Scientist: The target is the RGSL domain of human Rho guanine nucleotide exchange factor 11, and the binder is a 92-residue minibinder.

The target sequence is ESDIIFQDLEKLKSRPAHLGVFLRYIFSQADPSPLLFYLCAEVYQQASPKDSRSLGKDIWNIFLEKNAPLRVKIPEMLQAEIDSRLRNSEDARGVLCEAQEAAMPEIQEQIHDYRTKRTLGLGSLYGENDLLDLDGDPLRERQVAEKQLAALGDILSKYEEDRSAPMDFALNTYMSHAGIR

The starting binder is GLSREEIERIIARLIRLAESIYDAFEATPEELEEIKEIIEELIEGGGPYQREFEEAYEEFMAMVHSGHIDWRELMKLLVYLIFLAHQELAAQ

The predicted pose of the binder on its target:
Amino acid sequence: ESDIIFQDLEKLKSRPAHLGVFLRYIFSQADPSPLLFYLCAEVYQQASPKDSRSLGKDIWNIFLEKNAPLRVKIPEMLQAEIDSRLRNSEDARGVLCEAQEAAMPEIQEQIHDYRTKRTLGLGSLYGENDLLDLDGDPLRERQVAEKQLAALGDILSKYEEDRSAPMDFALNTYMSHAGIR
Amino acid sequence: GLSREEIERIIARLIRLAESIYDAFEATPEELEEIKEIIEELIEGGGPYQREFEEAYEEFMAMVHSGHIDWRELMKLLVYLIFLAHQELAAQ
């Protein structure tokens, strides 16, 4: 059951409790920038015009500008196009989608790396025991996801503020959009 | 080489250490000594991954001697050791 969910990001996004476990792995063992960028860009794709303008600026400052604290590597021409559209208050959904595609190979590699860790019995380290009795129950799914968010907060306390604050913002942006809080 | 049972016990020890250090966000001096002892046991066992364990030992000792152990880097090392121990177990 969980093996299938940990196969790709779309499956992880459909199961917030599993996504939370994967985030605990990412925050402790890997570079969080590609995944957090991808998730924030997804919120941008679905935001109202008012909210998307503000979020676009945040995405640029957190992930894309030259000195961004969680900088993601994307093709230079794509980065410039995103900058232009955001500065001119133009729709950036298409170009951010391209940037999400550019980030996906690293995210998929991280998912594969986590799957290896699971086969070694390390899933309990990141909270997989909490996934055992979900039974497709949306309430239990949400409750476990909220527990995972609390654990992520503890991990963030070990980062320096110039990284933990943008990570926290990106995490909460996505989780609020997904209805997890 | 180490027996299957010995490797399984080492894996269990490493997992307990990883859990404790993950929960505390740091390692105690006793835990650092146990990690050192475990890597030494794996090297002395002379298995197919001896070189990898020797490299891990050098990395671990560099962390300890620096005086500034990054919790995340130590966790990465522990997870790597668990991976290598599983590879050695599978080679039995």

Where do they meet?

Colleague: On a mostly helical surface. The target's L120, L122, L125 and Y126 form a hydrophobic patch, and the site also takes in K117, F27 to A30, and the region around I155, K158 and Y159. The binder faces it mainly with helices 1 and 4. All structures and outcomes here are computed, not measured.

Scientist: What does V79->E do in binder helix 4?

Colleague: It probably ranks worse, so valine stays. Valine rests against the target's K117 and L122. Glutamate keeps both contacts, adding a salt bridge with K117 and a hydrogen bond to Y126, but binder A18 loses target L125 and binder W71 loses target I155. Those losses and the cost of partly burying a charge may outweigh the new bonds.

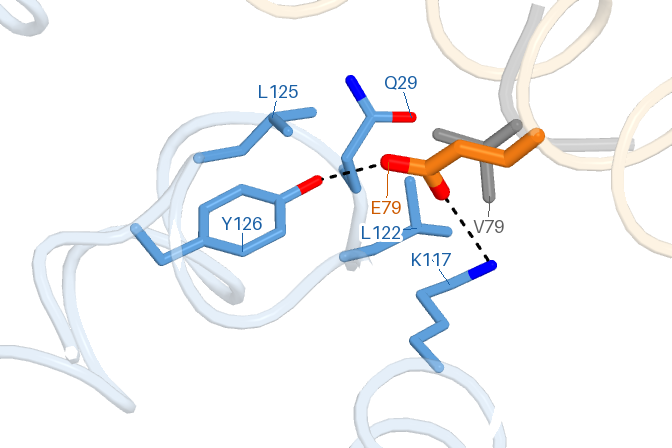
V79->E with target K117, L122 and Y126, showing the old side chain in gray, the new one in orange and target residues in blue. Dashes in these pictures mark polar contacts in a single prediction; the text follows the consensus of the predictions, so the two can differ.

Scientist: And M75->F, a turn away?

Colleague: That variant is predicted to bind far worse and is dropped. Methionine lies against target L125. With phenylalanine the binder cannot be placed reliably, so there are no new contacts to compare. Perhaps a rigid ring cannot fit where the flexible chain does.

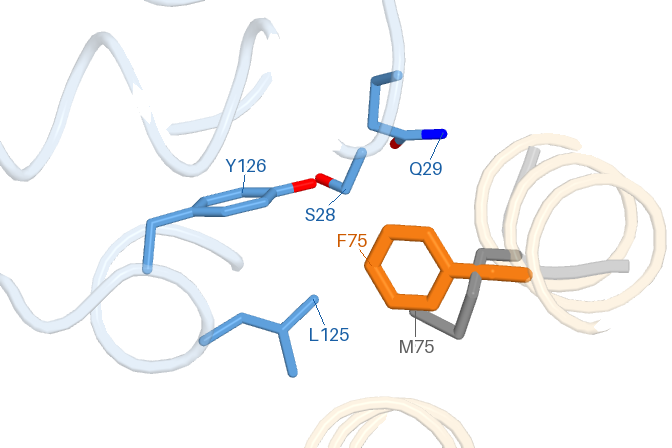
M75->F with target S28, Q29, L125 and Y126.

Scientist: What about E19->Q in helix 1?

Colleague: It ranks better and becomes the parent sequence. Both side chains touch target L125, so the contacts don't explain the gain. A neutral amide may be easier than a charge to hold beside a leucine.

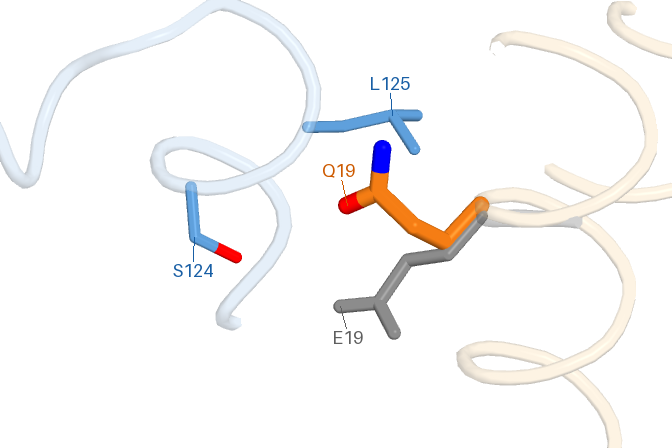
E19->Q with target S124 and L125.

Scientist: How does I15->H fare, in the same helix?

Colleague: Predicted binding improves, and the mutation joins Q19 in the parent sequence. Isoleucine only grazes the target's L120, G121 and L122, whereas histidine settles against L122. That closer fit plausibly helps, even though binder H86 loses its hydrogen bond to the target's L120 backbone.

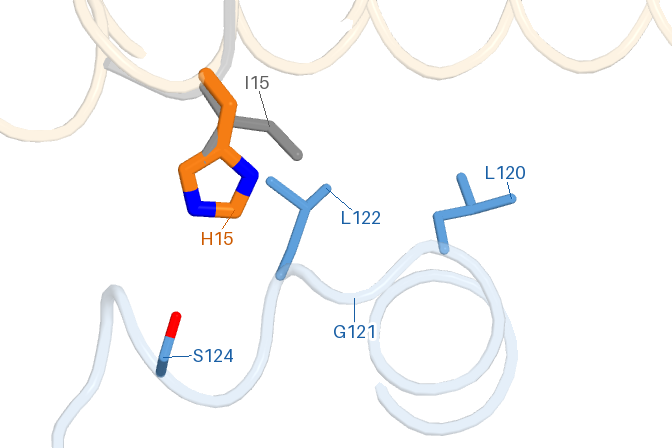
I15->H with target L120, G121, L122 and S124.

Scientist: What happens with I82->V in helix 4?

Colleague: It ranks about the same, and isoleucine is retained. Isoleucine contacts target L122, while valine meets both L120 and L122, and binder H15 gains a hydrogen bond to the L120 backbone. Either branched hydrophobic side chain seems to suit these leucines.

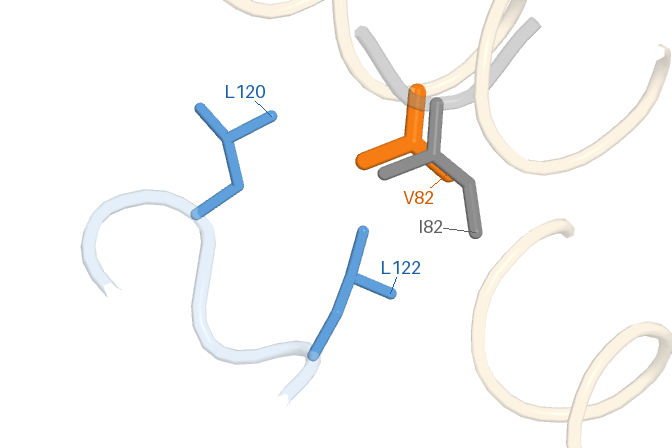
I82->V with target L120 and L122.

Scientist: And next door, F83->Y?

Colleague: Predicted binding is essentially unchanged, so F83 stays. Either ring leans on target L120, and the added hydroxyl finds no target partner. New hydrogen bonds from binder H15 to target S124, and from binder R72 to the target's K158 backbone, bring no evident benefit.

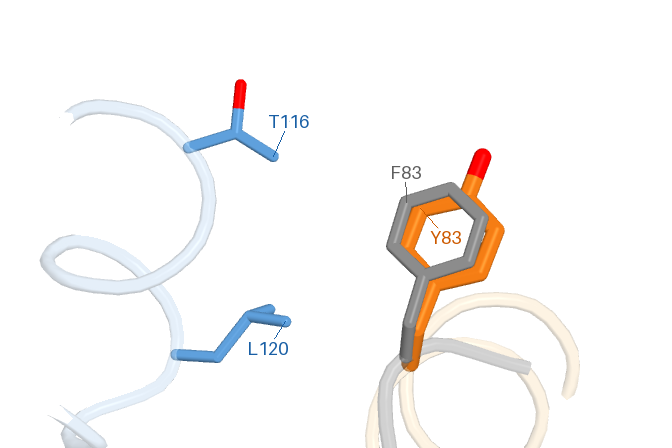
F83->Y with target T116 and L120.

Scientist: What does R72->D do in helix 4?

Colleague: It is predicted to bind worse, and arginine remains. Arginine hydrogen-bonds to the backbone of target F27 and A30, and both bonds to and lies against Y159. Aspartate only skims target S28 and Y159. It is probably too short, and it cannot donate hydrogen bonds as arginine does. Binder H15 gains a bond to the target's L120 backbone, which apparently doesn't compensate.

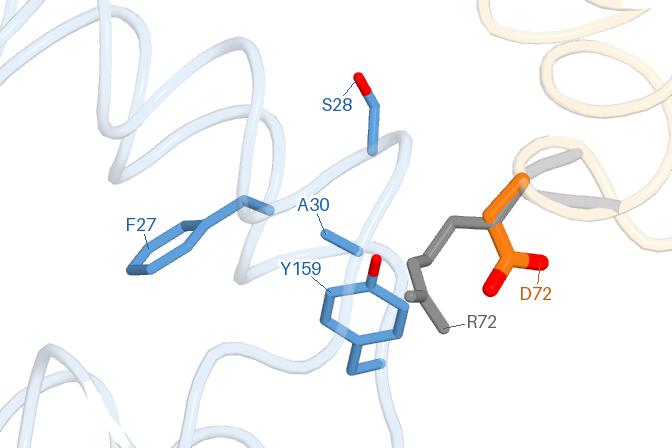
R72->D with target F27, S28, A30 and Y159.

Scientist: Back in helix 1, how about H15->T?

Colleague: The variant ranks worse, so histidine is kept. Threonine hardly reaches target L122, where histidine sits snugly. The drop comes despite new hydrogen bonds from binder Y22 to target R24 and from binder H86 to the target's L120 backbone. Threonine and isoleucine both branch near the backbone and make only faint contact here, suggesting that histidine's shape and reach matter.

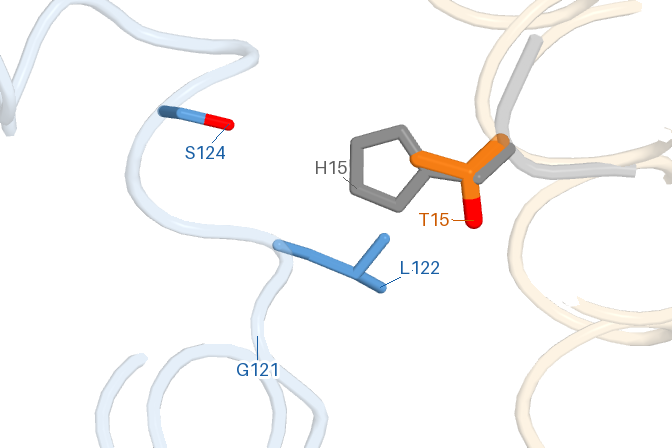
H15->T with target G121, L122 and S124.

Scientist: What about V79->Y in helix 4?

Colleague: It ranks far worse and is set aside. In this parent sequence, valine touches target Q29 and K117. Tyrosine contacts K117, L120 and L122, but binder I82 loses target L122 and binder W71 loses target I155, although hydrogen bonds form elsewhere. Glutamate here also cost that W71 contact, so larger, more polar side chains may shift how the helix sits.

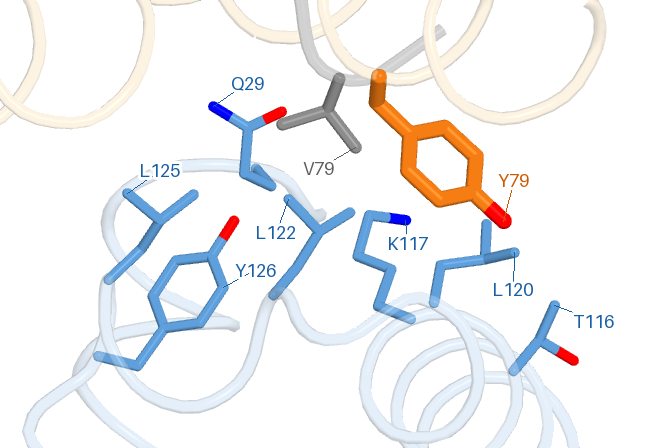
V79->Y with target Q29, K117, L120 and L122.

Scientist: And F25->Y, in a binder loop?

Colleague: It ranks level with the parent sequence, which keeps F25. Both rings lie across target D154, I155 and K158, and binder H15 picks up its bond to the target's L120 backbone. The ring seems to do the work, with the hydroxyl simply tolerated.

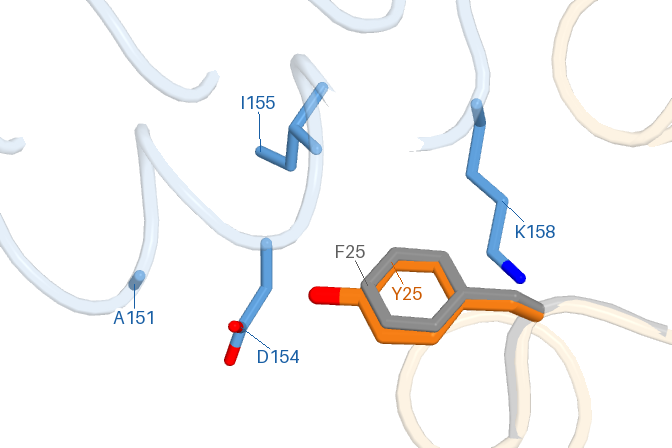
F25->Y with target D154, I155 and K158.

Scientist: How does H86->K do in helix 4?

Colleague: Predicted binding is worse, so H86 stays. Histidine rests on target L120, and lysine does too while adding a hydrogen bond to its backbone. However, binder V79 loses target Q29 and binder I82 loses target L122. That lost packing may count for more than the hydrogen bonds gained here and elsewhere.

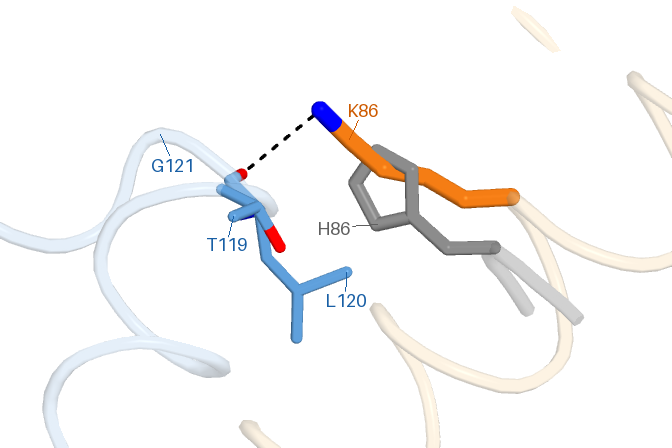
H86->K with target T119, L120 and G121.

Scientist: What does K76->Y do in that helix?

Colleague: The ranking hardly moves, and lysine is retained. Lysine lies against target Q29, which tyrosine only brushes, so this contact seems to contribute little.

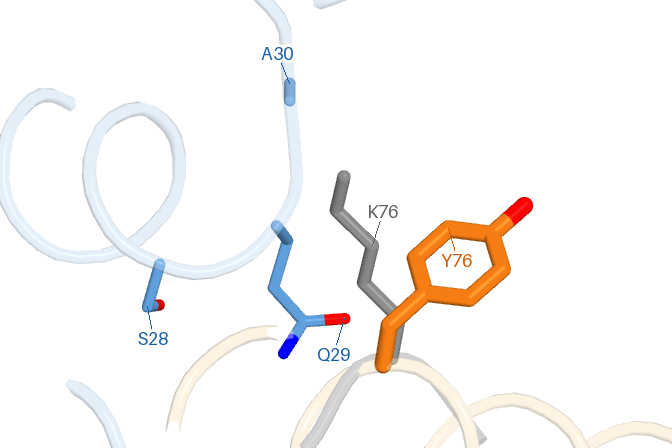
K76->Y with target S28, Q29 and A30.

Scientist: And K76->V?

Colleague: It is predicted to bind about as well, leaving the parent sequence unchanged. Valine preserves the contact with target Q29, binder Y22 now touches target S28, and binder H15 and R72 gain hydrogen bonds to the target backbone. With charged, aromatic and small hydrophobic residues ranking alike, position 76 looks permissive.

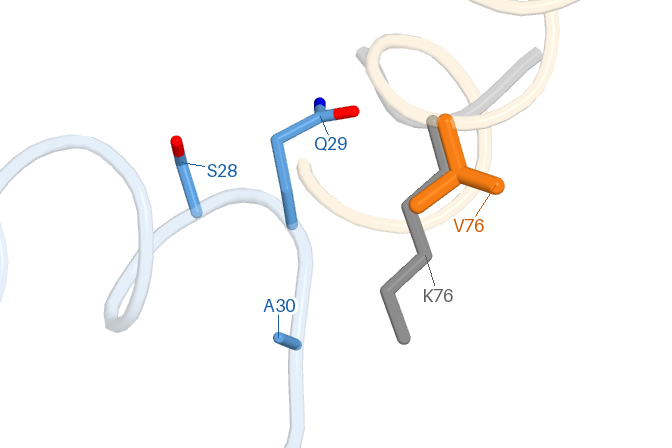
K76->V with target S28, Q29 and A30.

Scientist: What about D70->K, in the loop before helix 4?

Colleague: This variant ranks better and becomes the parent sequence. Neither residue makes lasting contact with the target. Binder H15 gains its bond to the target's L120 backbone, but that also appears in variants ranking the same or worse, so the contacts leave the gain unexplained. The charge reversal might act through longer-range electrostatics or the loop's shape.

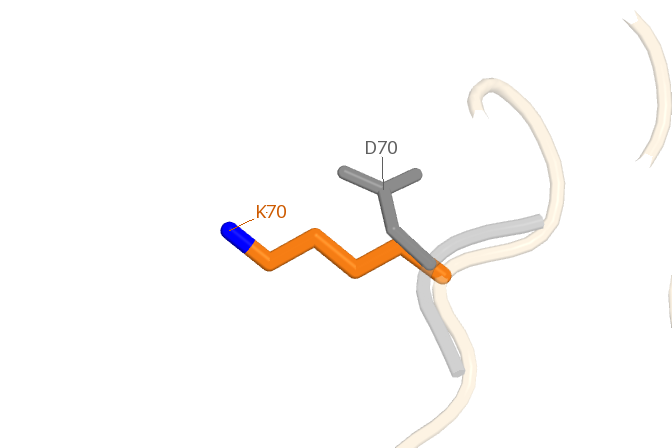
D70->K, with no target residue near enough to be drawn.

Scientist: Which design ranks best overall?

Colleague: The one carrying I15->H + E19->Q + D70->K. It ranks far better than the start, and its interface is predicted with confidence.

Its sequence is GLSREEIERIIARLHRLAQSIYDAFEATPEELEEIKEIIEELIEGGGPYQREFEEAYEEFMAMVHSGHIKWRELMKLLVYLIFLAHQELAAQ

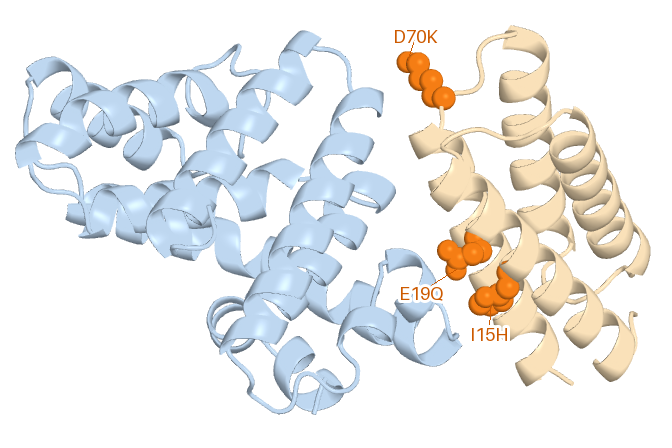
The whole final complex, with the target in pale blue, the binder in pale orange and the side chains from I15->H + E19->Q + D70->K as orange spheres.

Scientist: So what does this target want from a binder?

Colleague: The predictions favor close packing over the target's leucines. Binder F83 and H86 cover L120, binder H15 and I82 cover L122, and binder Q19, Y22 and M75 cover L125. Elsewhere, the binder's aromatic F25 and W71 meet target I155 and K158, while binder R72 hydrogen-bonds to target Y159 and the backbone of F27 and A30.

On the binder, they prefer histidine at 15 and 86, neutral glutamine at 19, flexible methionine at 75, compact valine at 79, long arginine at 72 and, away from the contacts, lysine at 70. They accept phenylalanine or tyrosine at 25 and 83, isoleucine or valine at 82, and varied side chains at 76.

They disfavor aromatic bulk at 75 or 79, aspartate at 72, threonine or isoleucine at 15, lysine at 86 and probably glutamate at 79. In these models, an extra hydrogen bond or salt bridge is a poor trade when existing packing is lost.